A binder for this site had to cover exposed leucine and valine side chains while accommodating the lysines, arginine, aspartate and glutamines among them. Nonpolar surface is favorable to bury, but a charged or polar neighbor is costly to strip of water unless it finds a partner.

The target was a response regulator transcription factor: MQIKVAITDDHLLVINGIRTMLAPYAHIAVVYHTTDPEQLLPALADTGAQVLLLDIQMPGMDGIELCKQVVKHYPDIKVIALSSFMETHYIKQMLRNGAVGYLLKNTDPETMLAAIEKVYEGEQFLDDSLKQSLLNEVLSGQRSSNYEIPLTRREKEILKLIAEEHSNQEIADMLYISLRTVETHRLNLTQKLAVKNTAGLVKEAIKRGLLE

The starting design was a helical minibinder of 93 residues: SAAEERRRAREALREAYLARAFELVQRLVLVEAELRDDALEEADAGDESEERRRERRRRRREYEAEERRLLKQLEQLAKEYQEALEKLEREQQ

All structures and outcomes here were computed by modelling each complex and assessing its interface, and none was measured. Each variant carried substitutions in the binder and was compared with its parent, the best design up to that point.

## Variant 1: Arg14Lys + Glu67Trp

Binder Arg14, on the first helix, formed a salt bridge with target Asp128, while Glu67, on the second, grazed target Arg143. Predicted binding was essentially unchanged, and the parent was kept.

The binder shifted, with Trp67 lying against target Tyr147 and Leu18 reaching target Gln132. However, Lys14 lacked the salt bridge and Leu28 left target Val138, so gains and losses may have cancelled.

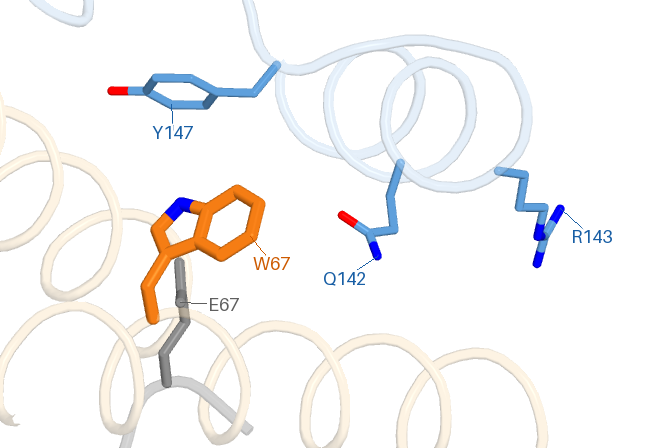
Glu67Trp near target Gln142, Arg143 and Tyr147, with the old side chain in gray, the new one in orange and target residues in blue. These views use one predicted model apiece and draw its polar contacts as dashes; the text goes by what most predictions agree on, which may be fewer bonds.

## Variant 2: Phe22Asn + Gln26Ile + Asp37Gln

Along the binder's first helix, Phe22 rested on target Leu126 and Lys131, Gln26 hydrogen-bonded to target Gln124, and Asp37 paired with target Arg96. Predicted affinity fell.

No reliable binding arrangement emerged, so the new contacts were unknown. Giving up an aromatic ring, a hydrogen bond and a salt bridge together offered several possible causes.

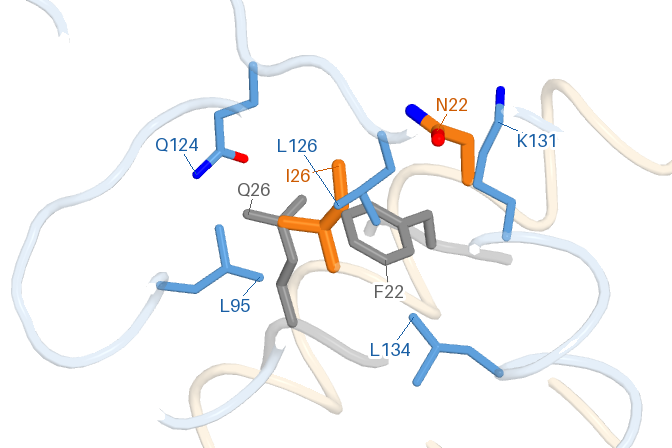
Phe22Asn and Gln26Ile beside target residues including Gln124, Leu126 and Lys131.

## Variant 3: Phe22Glu + Arg36Ala + Leu71Tyr

In the parent, Phe22 covered target Leu126 and Lys131, Arg36 lay against target Pro150, and Leu71 met target Arg143. The variant underperformed in silico.

Its placement on the target was uncertain. A carboxylate could have been a poor replacement for a ring covering a leucine, although the other substitutions might also have mattered.

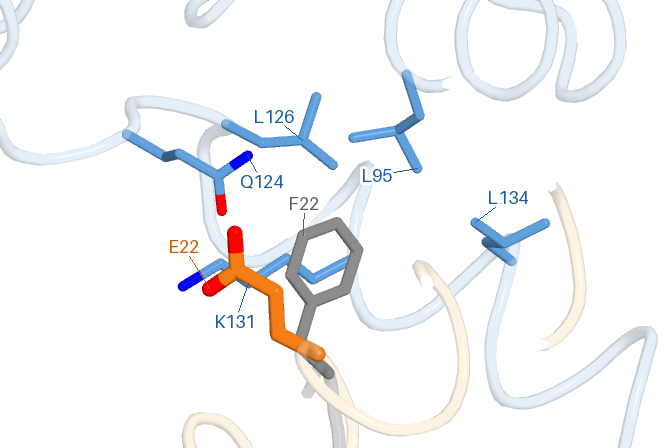
Phe22Glu near target Leu126, Lys131 and Leu134, with the variant overlaid on the parent's pose.

## Variant 4: Phe22Glu + Arg36Ala

This pair again altered the side chains facing target Leu126, Lys131 and Pro150, but left binder Leu71 alone. Predicted binding was reduced.

The complex again could not be modelled with confidence. Leu71Tyr was therefore unnecessary for a loss, though the effects of the remaining two substitutions could not be separated.

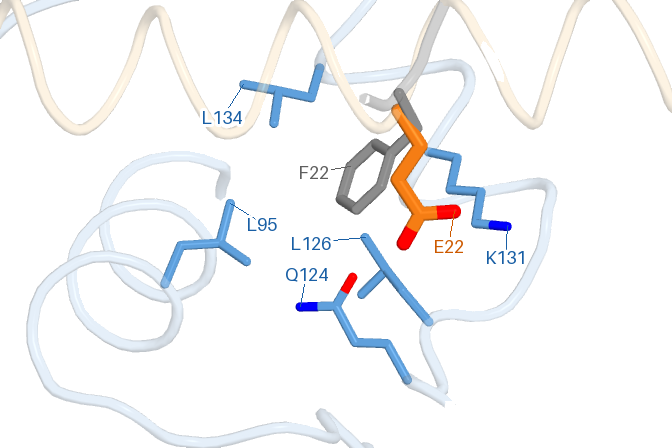
Phe22Glu superimposed on the parent's pose, among target Leu95, Gln124, Leu126, Lys131 and Leu134.

## Variant 5: Tyr17Gln + Asp37Leu + Ala39Gly

Binder Tyr17 leaned on target Leu135, Asp37 bridged to target Arg96, and Ala39 only brushed target Pro150. The result was a predicted loss.

There was no dependable geometry to inspect. Plausible costs included less cover for target Leu135, the missing charge pair, and glycine's tendency to loosen a helix.

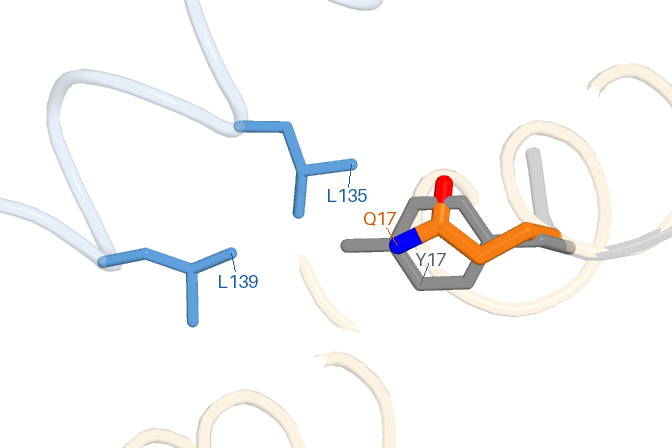
Tyr17Gln near target Leu135 and Leu139, with the variant placed in the parent's pose.

## Variant 6: Phe22Asp + Glu67Tyr

These substitutions replaced the ring over target Leu126 and Lys131 and a glutamate at the edge of target Arg143. They were predicted to diminish binding.

The binding mode was unresolved. Since variant 1 had tolerated an aromatic residue at binder position 67, suspicion fell mainly on Asp22, which was short, charged and ill suited to covering leucine.

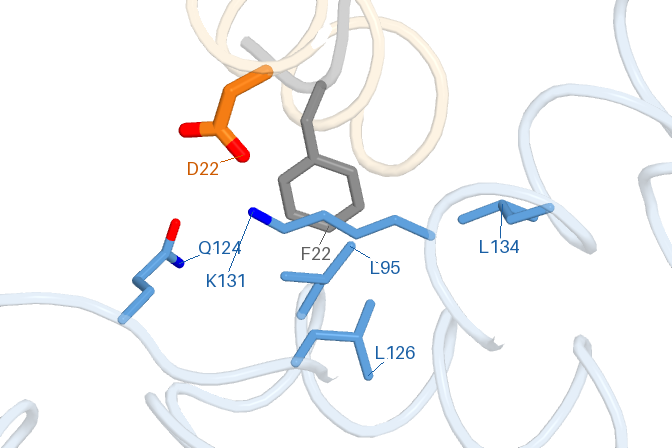
Phe22Asp overlaid on the parent's pose, near target Gln124, Leu126 and Lys131.

## Variant 7: Gln26Ile + Val29Ile

Binder Gln26 made a hydrogen bond to target Gln124, and Val29, a helical turn away, touched target Lys92. Predicted affinity rose, and this variant became the parent.

Ile26 traded the hydrogen bond for packing against target Leu95 and Gln124, while Ile29 stayed on target Lys92. Extra nonpolar burial here apparently outweighed binder Leu74's loss of contact with target Leu135, Val138 and Leu139. Gln26Ile had also appeared in variant 2, showing why a losing combination need not condemn each member.

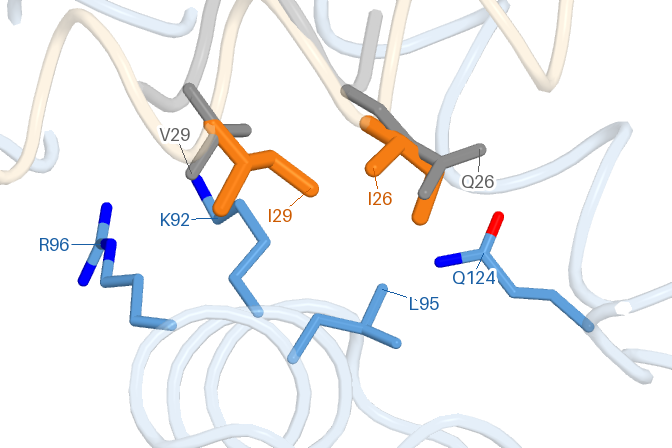
Gln26Ile and Val29Ile with target Lys92, Leu95, Arg96 and Gln124.

## Variant 8: Leu18Glu + Leu40Phe

In the new parent, Leu18 sat against target Asp128 and Gln132, and Leu40 against target Pro150. Predicted affinity fell sharply.

The model gave no trustworthy placement. Glu18 may have been repelled by target Asp128, and Phe40 may have been too bulky for its site.

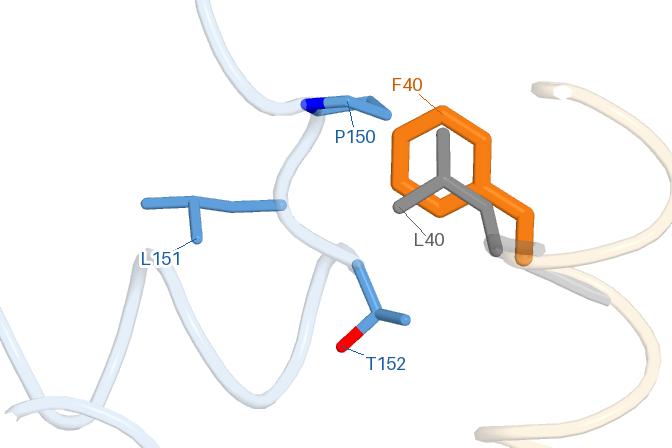
Leu40Phe beside target Pro150, Leu151 and Thr152.

## Variant 9: Phe22Glu + Ile29Phe

Binder Phe22 still contacted target Leu126 and Lys131, and Ile29 lay along target Lys92. A large predicted loss followed.

New contacts could not be assigned reliably. Glu22 presumably sacrificed nonpolar contact, while a rigid ring at position 29 may not have fitted where valine and isoleucine had.

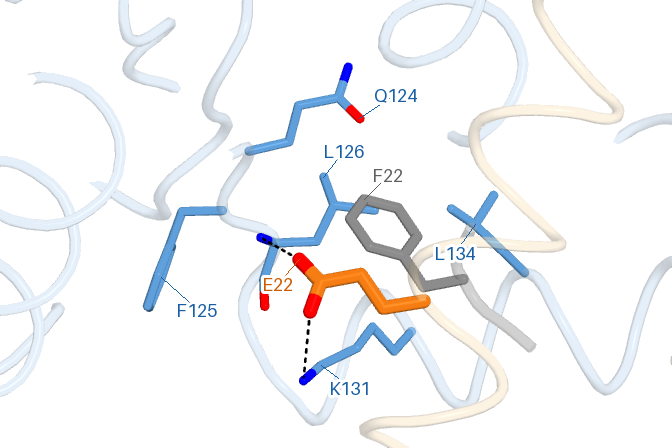
Phe22Glu with target Gln124, Phe125, Leu126, Lys131 and Leu134.

## Variant 10: Tyr17Met + Ala21Phe

Binder Tyr17 and Ala21 both touched target Leu135 from successive helical turns. Predicted binding was greatly reduced.

No convincing complex was obtained. An alanine in direct contact often marks a close approach between helices, so phenylalanine could have wedged them apart. Losing the tyrosine ring may have contributed.

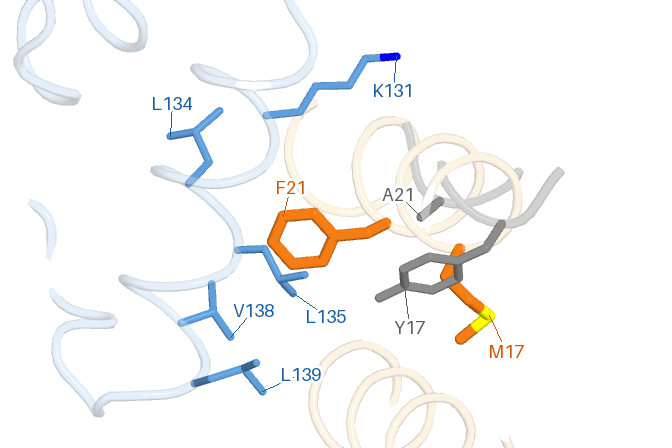
Tyr17Met and Ala21Phe near target Leu134, Leu135, Val138 and Leu139.

## Variant 11: Glu32Ala + Asp44Glu + Leu71Tyr

Target Arg143 had a salt bridge with binder Glu32 and contact with binder Leu71, while target Thr152 met binder Asp44. This combination underperformed the parent in silico.

Its docking remained uncertain. Changing both partners of target Arg143 was one possible explanation.

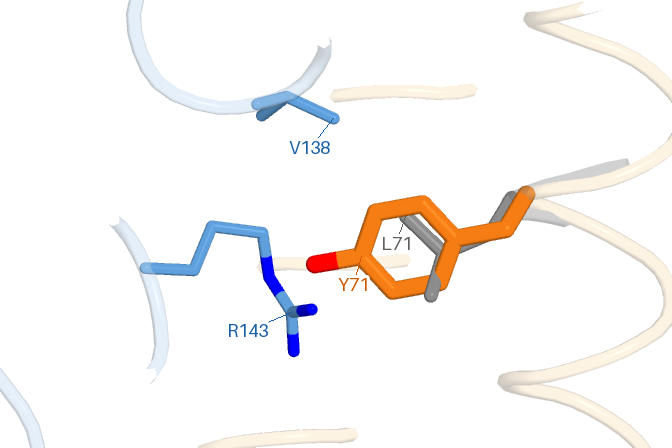
Leu71Tyr near target Val138 and Arg143, with the variant superimposed on the parent's pose.

## Variant 12: Phe22Glu + Ala33Glu

Both original binder residues touched basic side chains: Phe22 met target Lys131 as well as Leu126, and Ala33 met target Arg96. Predicted affinity fell.

The new contacts nevertheless looked attractive. Glu22 formed a salt bridge with target Lys131 and a hydrogen bond to the backbone of target Leu126. Glu33 paired with target Arg96, and binder Ile26 reached target Leu126. The charge pairs probably failed to repay the cost of dehydrating carboxylates and removing the ring.

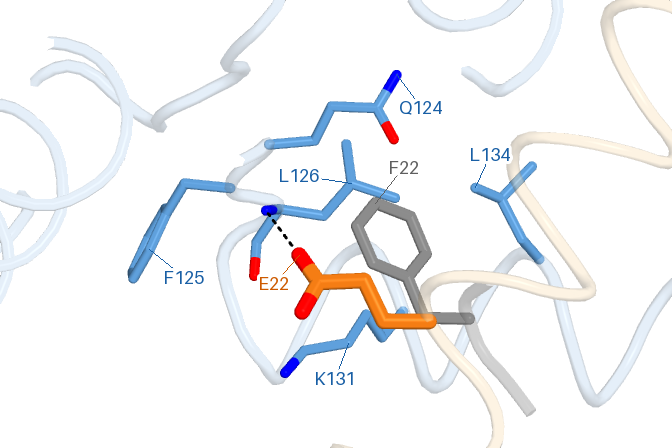
Phe22Glu shown against target Gln124, Leu126 and Lys131.

## Variant 13: Phe22Leu + Val25Leu + Leu40Ile

Binder Phe22 lay over target Leu126 and Lys131, Val25 over target Leu134 and Leu135, and Leu40 over target Pro150. Predicted binding was greatly improved, and all three substitutions were carried forward.

Leu22 kept the ring's partners and added target Gln124. Leu25 and Ile40 retained their predecessors' partners, while binder Ile26 lost target Leu95. Such modest contact changes did not explain the size of the gain. A closer fit was plausible, with less bulk at position 22 and longer reach at 25, but no substitution was tested alone.

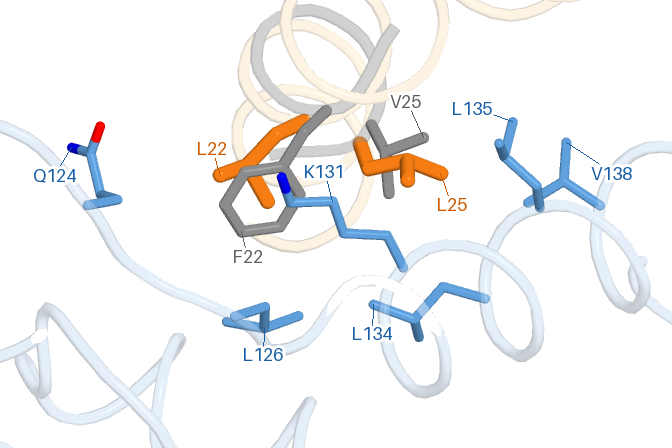
Phe22Leu and Val25Leu among target Gln124, Leu126, Lys131, Leu134 and Leu135.

## Variant 14: Leu18Gln + Ile26Gln + Asp44Leu

Binder Leu18 now contacted target Asp128 and Lys131, Ile26 contacted target Gln124, and Asp44 skimmed target Thr152. The substitutions were predicted to diminish binding severely.

The binder had no well-defined position in the model. Two aliphatic contact residues had become polar. Together with variant 8, this hinted that position 18 needed leucine's nonpolar surface, since even a neutral replacement accompanied a loss.

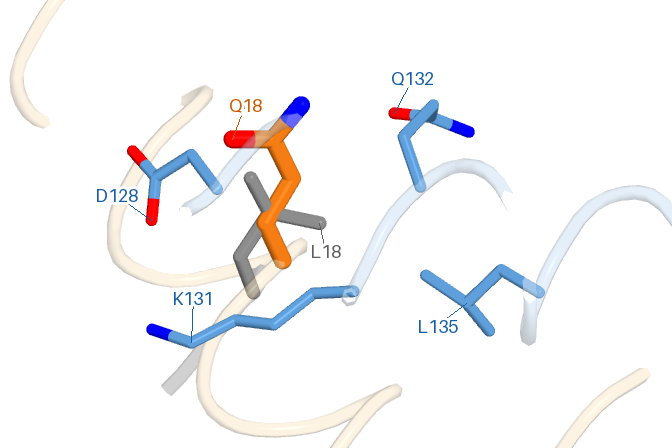
Leu18Gln overlaid on the parent's pose, near target Asp128, Lys131, Gln132 and Leu135.

## Variant 15: Glu23Pro + Ala33Gly

Both sites lay in the binder's first helix, where Glu23 had no persistent target contact and Ala33 touched target Arg96. The variant outperformed its parent in silico and replaced it.

Pro23 also lacked a consistent partner, and Gly33 scarcely reached target Arg96. That arginine gained packing with binder Ile29 and a hydrogen bond to its backbone. Elsewhere, binder Leu71 left target Arg143, and binder Glu11 approached the similarly charged target Asp128.

Removing the methyl group may have let the arginine settle closer, or proline may have adjusted the helix. Both new residues usually destabilize helices, so this predicted gain made a poor basis for a general rule.

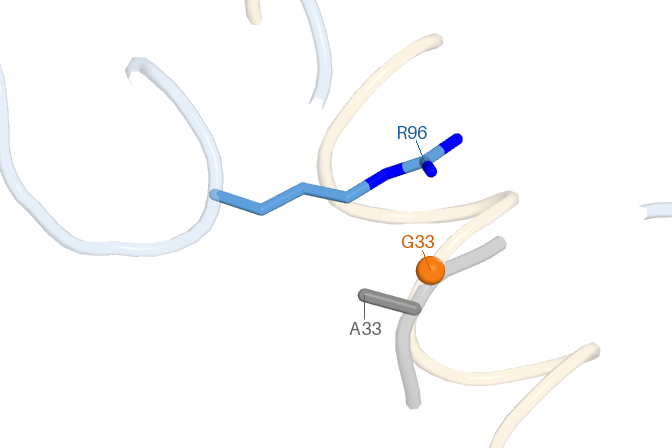
Ala33Gly beside target Arg96.

## Variant 16: Leu25Val + Arg36Pro

Binder Leu25 covered target Leu134 and Leu135, while Arg36 sat near the positive charge of target Arg96. Predicted affinity fell steeply, and the parent was retained.

Val25 kept both leucine partners, and Pro36 had no lasting target contact. The binder shifted, gaining a salt bridge from Arg14 to target Asp128 but separating Leu18 from target Gln132 and Ile29 from target Leu95. Valine's shorter reach or helix distortion at this proline site probably outweighed any relief of charge repulsion.

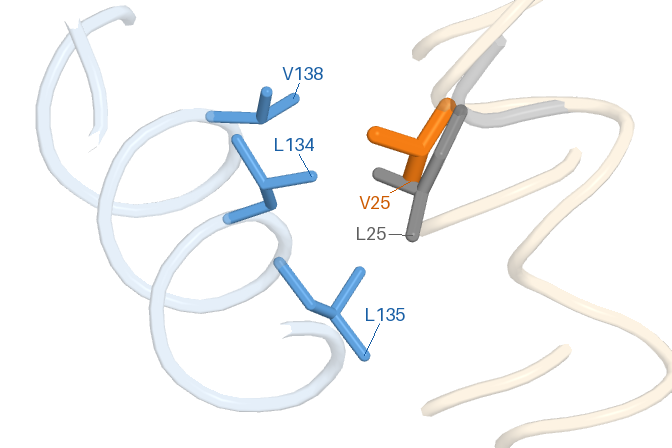
Leu25Val near target Leu134, Leu135 and Val138, with the parent overlaid on the variant's pose.

## The final design and the target's preferences

The best design was variant 15: SAAEERRRAREALREAYLARALPLLIRLILVEGELRDDAIEEADAGDESEERRRERRRRRREYEAEERRLLKQLEQLAKEYQEALEKLEREQQ

It carried Phe22Leu + Glu23Pro + Val25Leu + Gln26Ile + Val29Ile + Ala33Gly + Leu40Ile. Its interface was modelled with confidence, and its predicted binding was greatly improved over the start.

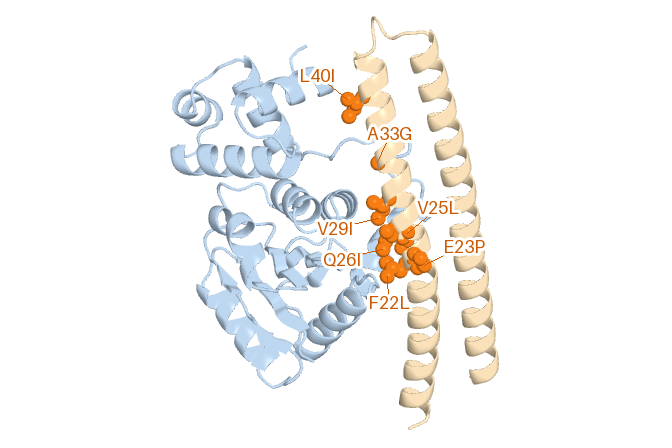
The final complex, with the target in pale blue, the binder in pale orange and side chains that differ from the start as orange spheres.

The predictions favored a nonpolar stripe along the binder's first helix. Leu18 met target Asp128, Lys131 and Gln132, Leu22 met target Leu126 and Lys131, and Leu25 covered target Leu134 and Leu135. Ile26 lay on target Gln124, and Ile29 reached target Lys92, Leu95, Arg96 and Leu134. Support came from binder Tyr17 and Ala21 on target Leu135, Leu28 on target Val138, Leu30 on target Arg96, and the second helix's Ala78 on target Leu139.

Because substitutions always came in groups, preferences at single positions remained inferences. Predicted losses accompanied polar or acidic residues at binder positions 18 and 22, even with new salt bridges, as well as phenylalanine at 21, 29 or 40 and the pairing of Val25 with Pro36. The predictions instead favored leucine at 18, 22 and 25, isoleucine at 26 and 29, and small residues at 21 and 33.